Scientist: Two sequences to begin with: the target, a stretch of the RNA polymerase subunit sigma-70 from Sellimonas intestinalis, and the 86-residue minibinder we start from.
Target: MDKKILEDYIDACEFIKETEAEIKKLEMKKRFVQDKVRGSNPDWPYEERSFSLGGSVETAADAFTLAREKRILEEQRKVASDLKLGVEEWMKEIPFRMQRIIRYKFFNRLSWEEVAMLMGQKCTAGSVRMEYQRFMEEN
Starting binder: SEEEIKKLLRKFRRIMRYLVDPNEENLEEAIEIAKEIKEKYGDEELEEAIELLKEQAEGGDSEKKRLAVMRILMRRYMRLKRRLRQ

Modelled complex:
Amino acid sequence: MDKKILEDYIDACEFIKETEAEIKKLEMKKRFVQDKVRGSNPDWPYEERSFSLGGSVETAADAFTLAREKRILEEQRKVASDLKLGVEEWMKEIPFRMQRIIRYKFFNRLSWEEVAMLMGQKCTAGSVRMEYQRFMEEN
Amino acid sequence: SEEEIKKLLRKFRRIMRYLVDPNEENLEEAIEIAKEIKEKYGDEELEEAIELLKEQAEGGDSEKKRLAVMRILMRRYMRLKRRLRQ
């Protein structure tokens, strides 16, 4: 396992959440376009990400485009989920003590002094950091 | 500035889009966009992403390389986005 991948775990989790929010926005926008095709539509103000919709929606082409954009976002989410899952599967295979150290240091982004305080009275920042470094050299 | 950061975030998202739905034209565009981001933020990790994108464009694509580029992009994107949360 690479230290950089452990540092990226939280970023991957946040990216997944952001991408899921974008997918939901597209799903709501898709319903709005579908209602417009049925002929009784209110105004729709969602233009921030649209590249250059000239102020009008091409009904069938817009629905196809929104479906394709959703699939692209779903693929981006899958890439981030694969990274996240890889970290989680690796964490399950390591000693629980090391899981606690890694969670405090890299997922919660604590200092080595803070990690040592949480791990117990016999731990120092140097001892916990060295324990982590030796473990990662073997794995 | 906030507006510059938002423009860069959109550029990151464009590269990410091309990475998961690649063709020859959009991979070349992804490389150019990545160079623009690197020039403005001086990020050495983006050099690695650019090299991997070039290898992908030359037909040496693999799932492993695509995941490596995506990891770099996600990390730099989320770090930049946190600067908006001041």
Where do they meet?

Colleague: On target helices. One stretch is strongly acidic, with D8, D11, E14 and E18 around the aromatic F15. The other mixes R68, I72, E75, Q76, V79 and L83. The binder answers with helix 1 (R13, M16, R17, V20) and helix 4 (M70 to R82), both rich in arginine and methionine. Sigma-70 is the subunit that guides bacterial RNA polymerase to promoters.

Scientist: How far can I trust what you tell me about binding?

Colleague: Structures and binding changes alike are computed by models, not measured at the bench. Each round mutates the best design so far, and a variant replaces it only if it is predicted to be better.

Scientist: The first round is R71F + R75Y, both on helix 4. The binder's R71 pairs with the target's D8 and lies against L83; R75 also pairs with D8. What happens when both become aromatic?

Colleague: A large predicted loss, so the start remains the best design so far. The modelled pose is too uncertain to read new contacts. My inference is that neither aromatic can replace the positive charge facing D8.

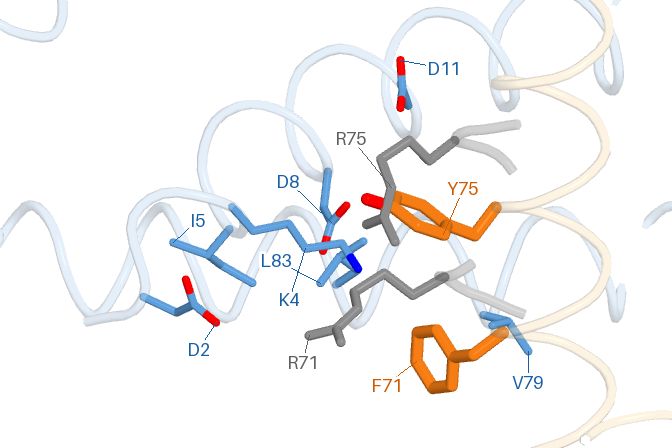
R71F + R75Y, with the old side chains gray, the new ones orange and the target's residues, including D8 and L83, blue. The close-ups each come from a single predicted structure, whose polar contacts are dashed; the text counts only contacts that most of the models share.

Scientist: Next, the same two arginines turn acidic: R71E + R75D. Does D8 tolerate that?

Colleague: The model says no: again a large predicted loss, and the start is kept. No reliable contacts emerge for either residue. Acids placed near an acidic target residue probably repel it, though the pair doesn't show which mutation matters more.

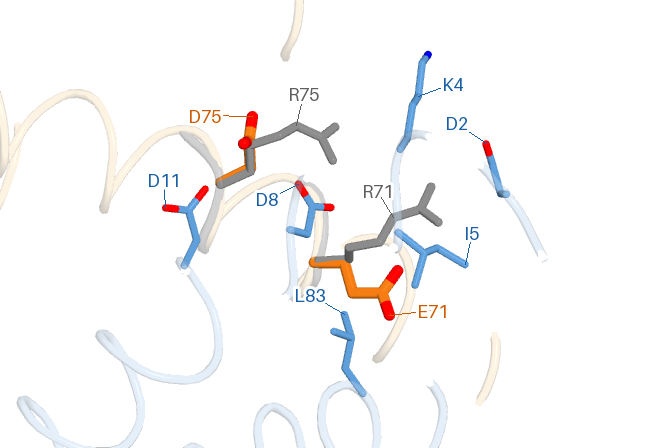
R71E + R75D laid onto the earlier design's pose, near the target's D8, D11 and L83.

Scientist: Now R17Q + R71H. On helix 1, R17 packs against the target's I72 but sits near R68, another positive charge. R71 still holds D8 and L83. Which way does it go?

Colleague: Neither; there is no clear predicted change, and the start stays in place. Q17 still packs on I72, while H71 moves to V79 and D82. The whole pose shifts: the binder's R66 pairs with E75 and M74 reaches Q76 and V79, but R13 loses F15 and E18, and M16 loses F15. Those exchanges may roughly cancel.

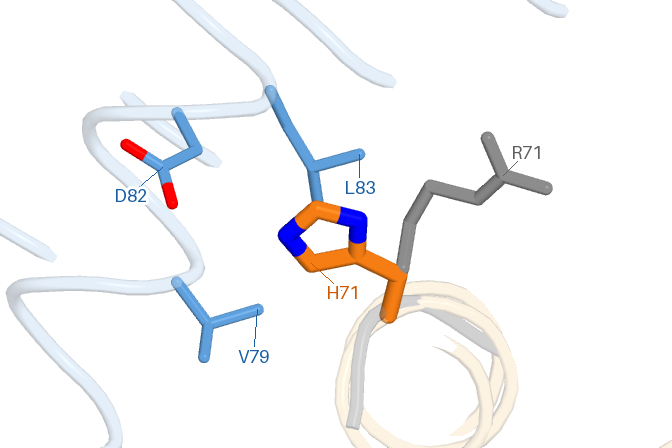
R71H, with the old binder laid onto the new pose, beside the target's V79, D82 and L83.

Scientist: M70L + Y77H stays on helix 4. M70 packs on the target's Q76 and V79; Y77 lies on F15 and E18 and hydrogen-bonds to E18. Both swaps look mild. Are they?

Colleague: They bring a predicted loss, so the start is still the best design so far. L70 keeps V79 but drops Q76, and H77 keeps all of Y77's listed contacts. The lost Q76 packing may contribute, but the contacts don't settle it.

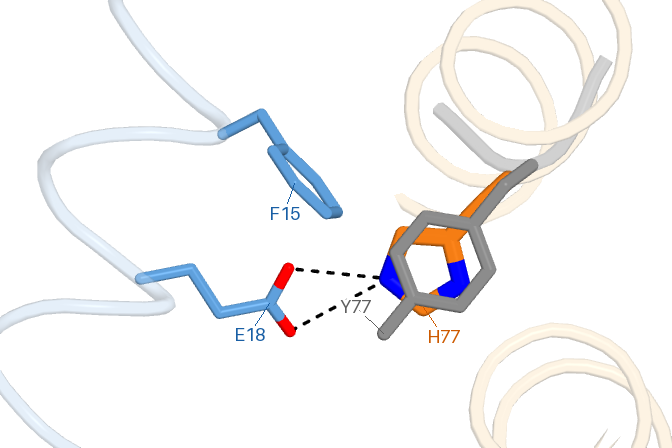
Y77H beside the target's F15 and E18.

Scientist: The next round removes two arginines: R13I + R82A. R13, on helix 1, packs on F15, pairs with the target's E18 and E22, and hydrogen-bonds to T19 and Q76. R82, near the end of helix 4, pairs with D11 and E14, with the target's R109 close by.

Colleague: That costs a large predicted loss, and the start holds. The variant has no dependable pose. Isoleucine and alanine are both uncharged, so the likely problem is acids left without partners. Which arginine matters more stays open.

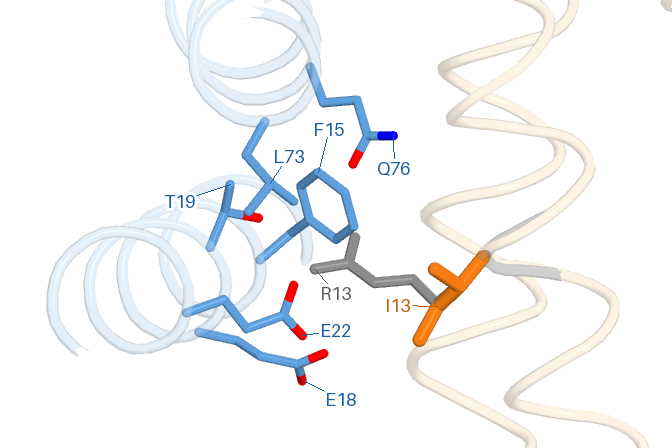
R13I laid onto the earlier design's pose, near the target's F15, E18, E22 and Q76.

Scientist: R13G + R75K, then. One mutation deletes the side chain that reaches E18 and E22; the other keeps a positive charge opposite D8. Does that charge rescue it?

Colleague: Not in the model, which gives another large predicted loss and leaves the start in place. Its contacts can't be read with any certainty. Glycine has no side chain to reach the acids, a plausible cause, but lysine at 75 isn't cleared, because the two were never separated.

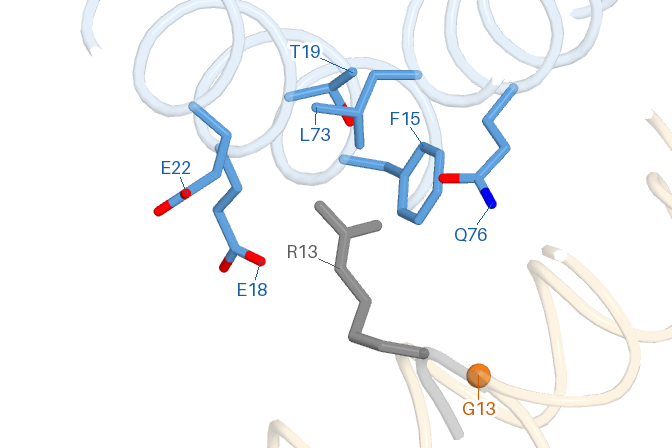
R13G near the target's F15, E18, E22 and Q76.

Scientist: What about E45R + M74F? E45, on helix 3, only grazes the target's K4. M74, on helix 4, packs on F15 and A80.

Colleague: A large predicted loss; the start is retained. The placement is too unsure to give contacts. M74 has the more substantial role, so I suspect the bulkier, stiffer phenylalanine fits poorly there, but E45R came along with it.

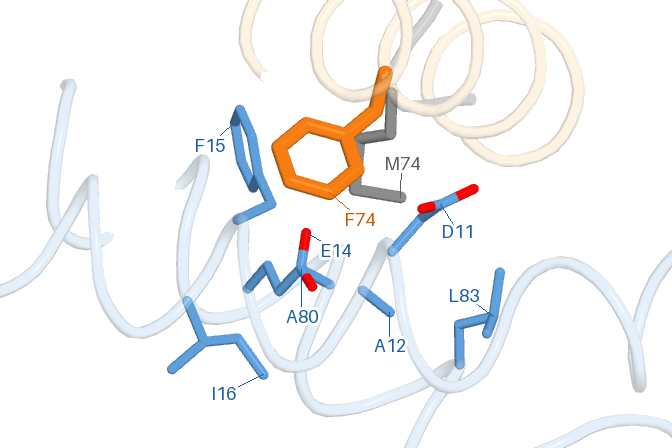
M74F laid onto the earlier design's pose, among target residues including F15, A80 and L83.

Scientist: This round trims instead: V20A + M78G. V20, on helix 1, packs on the target's I72 and E75. M78, on helix 4, covers D11, E14 and F15. Do we lose that packing?

Colleague: Some of it, yet the outcome is a large predicted gain, and this variant becomes the best design so far. A20 packs on R68 and I72, and its backbone hydrogen-bonds to the target's R71. G78 hardly meets D11. The pose shifts, and the binder's E63 now pairs with K78, R66 pairs with E75, and L67 packs on E75. R71 gives up its salt bridge with D8. Smaller side chains may let the helices settle differently, but the credit can't be divided between the two mutations.

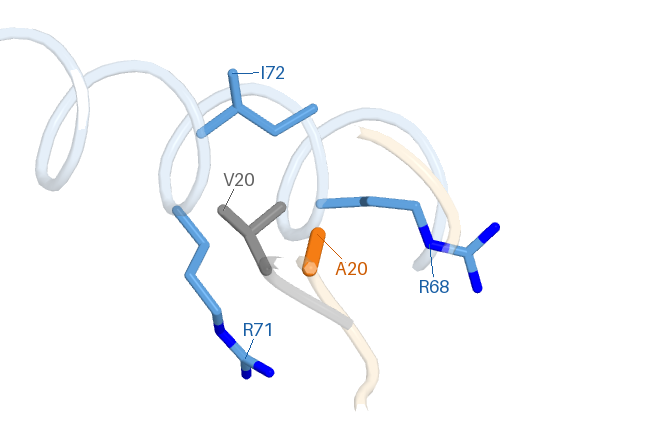
V20A, with the old binder laid onto the new pose, near the target's R68, R71 and I72.

Scientist: From that design, R13A + E63R. R13 still pairs with E18, and E63 has its new salt bridge with the target's K78.

Colleague: A large predicted loss, so the V20A + M78G design stands. No trustworthy contacts remain to compare. Alanine can't pair with E18, and arginine at 63 would set positive against positive at K78; either could plausibly hurt.

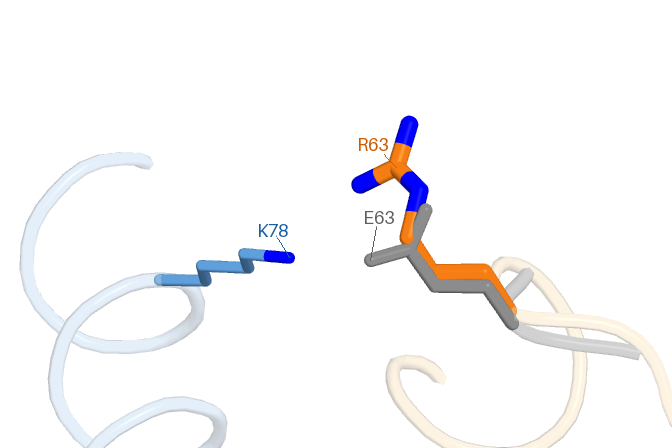
E63R laid onto the earlier design's pose, facing the target's K78.

Scientist: P22F + Y77L next. P22 sits in the loop after helix 1 and has no steady target contact. Y77 packs on F15 and hydrogen-bonds to E18. Would a greasier pair help?

Colleague: The prediction is a loss, and the best design so far is unchanged. F22 still finds no steady contact. L77 keeps F15 but has no polar group for E18, a likely part of the cost. R13's salt bridge with E18 also goes, while R17 packs on R68 despite their like charges.

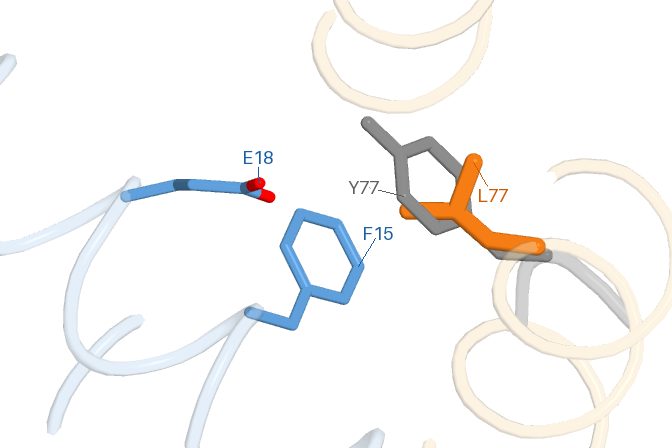
Y77L beside the target's F15 and E18.

Scientist: Then M16Q + Y77R, which makes both positions more polar. M16, on helix 1, packs on F15 and I72, and Y77 does what you just described.

Colleague: This one is a predicted gain, and it becomes the best design so far. Q16 keeps I72 and adds a hydrogen bond to Q76, but gives up F15. R77 still packs on F15 and now forms a salt bridge with E18. A charge match at E18 is a reasonable explanation, although M16Q shares the credit. R13 loses its own link to E18, and the binder's R79 packs on K4 despite like charges.

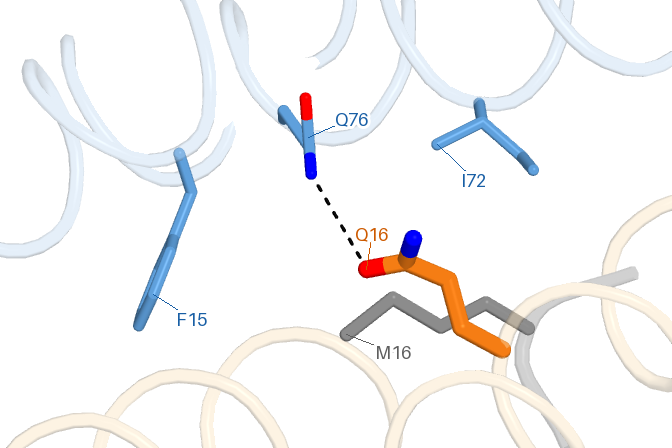
M16Q near the target's F15, I72 and Q76.

Scientist: R17Q + R82E follows. R17 packs on the target's R68, like charge against like. R82 pairs with D11, packs on E7 and D11, and hydrogen-bonds to the backbone of E7.

Colleague: The model returns a large predicted loss, so M16Q + Y77R is kept. Q17 still packs on R68, but E82 has no steady target contact. An acid facing E7 and D11 is the likelier fault, by inference. Q16 also loses I72 and Q76, even as R13 gains T19 and E69.

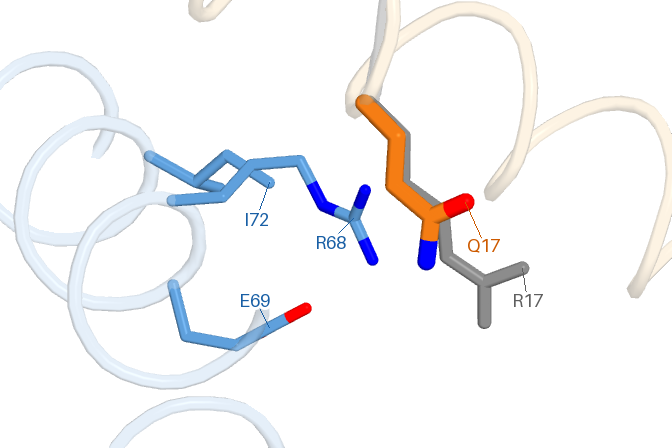
R17Q near the target's R68, E69 and I72.

Scientist: Two tyrosines now: D21Y + L67Y. D21, in the loop after helix 1, lightly touches the target's F64 and R71. L67, on helix 4, packs on E75 and K78.

Colleague: No clear predicted change, and the best design so far remains. Y21 packs on F64, R68 and R71; Y67 packs on K78, V79 and D82 and hydrogen-bonds to D82. Against that, R66 loses its salt bridge with E75 and R71 loses L83. More contact here doesn't bring a better prediction.

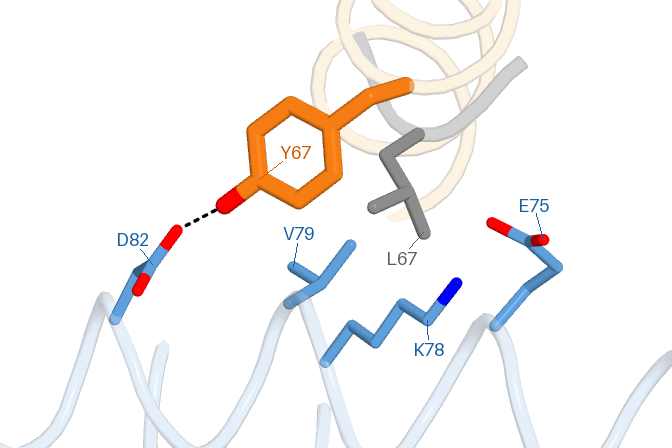
L67Y among the target's E75, K78, V79 and D82.

Scientist: R77W + R82K goes back to the acidic side. R77 has F15 and the salt bridge with E18; R82 has E7 and D11. Can tryptophan's surface make up for the charge?

Colleague: Apparently not, since this is a predicted loss and the current best holds. W77 packs on E14, F15 and E18 but can't form the salt bridge. K82 keeps D11 and loses E7. Both changes give up polar contacts, which may outweigh the added packing, even with R13 regaining F15, E18 and T19.

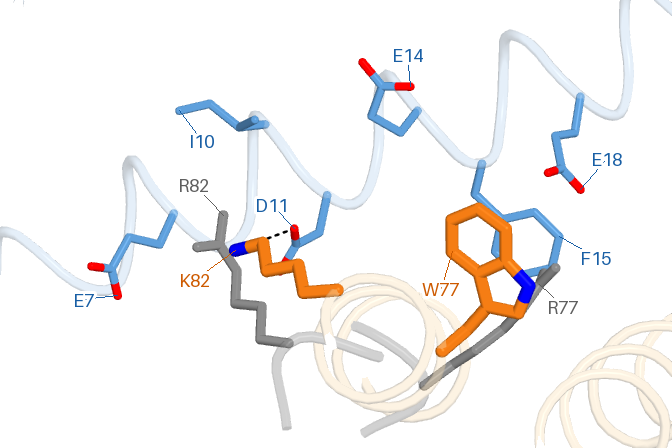
R77W + R82K near the target's E7, D11, E14, F15 and E18.

Scientist: M70I + R71H is next. M70 packs on the target's V79, and R71 on V79 and L83.

Colleague: On contacts alone you might expect improvement: I70 packs on I72, E75, Q76 and V79, and H71 keeps both of R71's partners. Even so, it is a large predicted loss, and the best design so far stays. The contacts don't explain it.

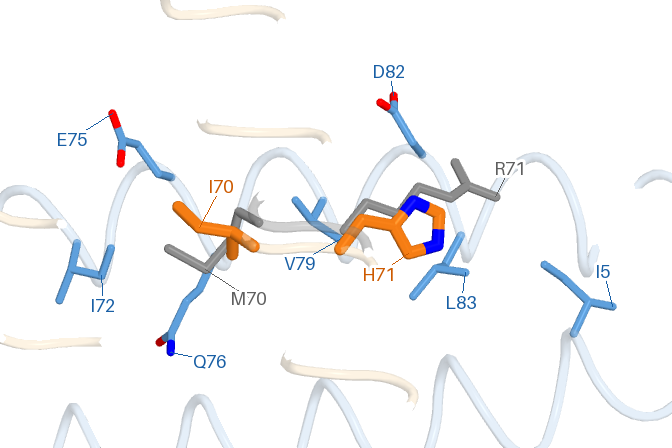
M70I + R71H near the target's I72, Q76, V79 and L83.

Scientist: What of D21N + R66A? D21 makes only light contact with F64 and the target's R71, while R66 has a salt bridge with E75.

Colleague: No clear predicted change, so nothing is carried forward. N21 hydrogen-bonds to the target's R71, and A66 loses steady contact. M70 picks up packing on E75. The new hydrogen bond may offset the lost salt bridge.

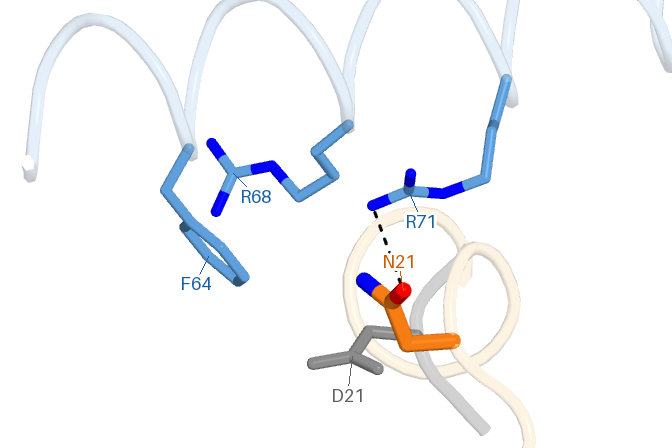
D21N near the target's F64, R68 and R71.

Scientist: And R71I + R75Y? In the current best, R71 packs on V79 and L83, and R75 packs on D8.

Colleague: A large predicted loss, with no pose firm enough to give contacts. The best design so far is still the one with M16Q + Y77R. Both mutations remove positive charge close to an acidic surface, a likely reason, but they can't be told apart.

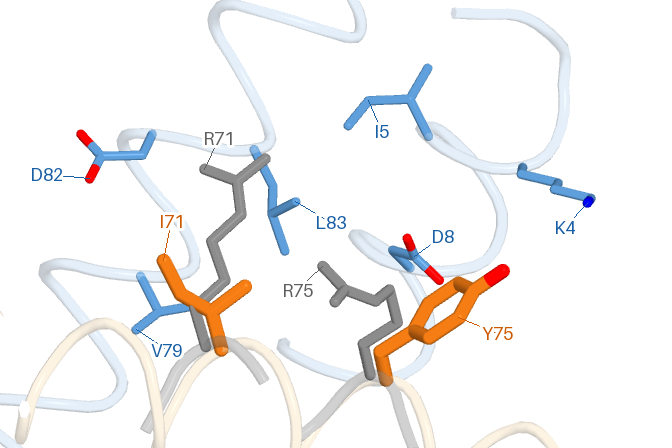
R71I + R75Y near the target's D8, V79, D82 and L83.

Scientist: So which design is best overall?

Colleague: The one carrying M16Q, V20A, Y77R and M78G, a large predicted gain over the start. Whether it really binds is unknown.
Best design: SEEEIKKLLRKFRRIQRYLADPNEENLEEAIEIAKEIKEKYGDEELEEAIELLKEQAEGGDSEKKRLAVMRILMRRRGRLKRRLRQ

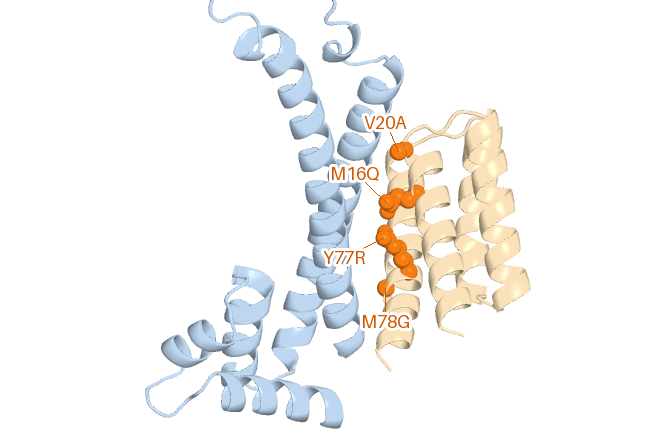
The whole complex, with the target pale blue, the binder pale orange and the side chains that differ from the start as orange spheres.

Scientist: What does this target want from a binder, then?

Colleague: The predictions favor positive charge on helix 4 facing the acidic helix. At 77, arginine pairs with E18 and packs on F15; histidine, leucine and tryptophan all came in losing pairs. At 82, arginine serves E7 and D11, and alanine, glutamate and lysine each appeared in a loss. Arginine also looks best kept at 75, near D8, where even lysine was part of a losing pair.

Scientist: And the less polar side?

Colleague: Keep methionine at 70 and 74, against V79 and F15; leucine or isoleucine at 70 and phenylalanine at 74 all came with losses. At 71, phenylalanine, glutamate and isoleucine went with large losses, while histidine gave one neutral result and one large loss, so arginine is the safer choice. On helix 1, small alanine at 20 and glutamine at 16 belong to the winning pairs, as does glycine at 78, but none was tested alone.

Scientist: Anything to leave alone, or free to vary?

Colleague: Every replacement of R13 came with a large loss, though its contacts vary between designs and each test had a partner mutation. Keep E63 opposite K78. Positions 21, 66 and 67 look more tolerant. Above all, avoid acids facing D8 or D11, and don't assume that extra packing makes up for a lost charge pair.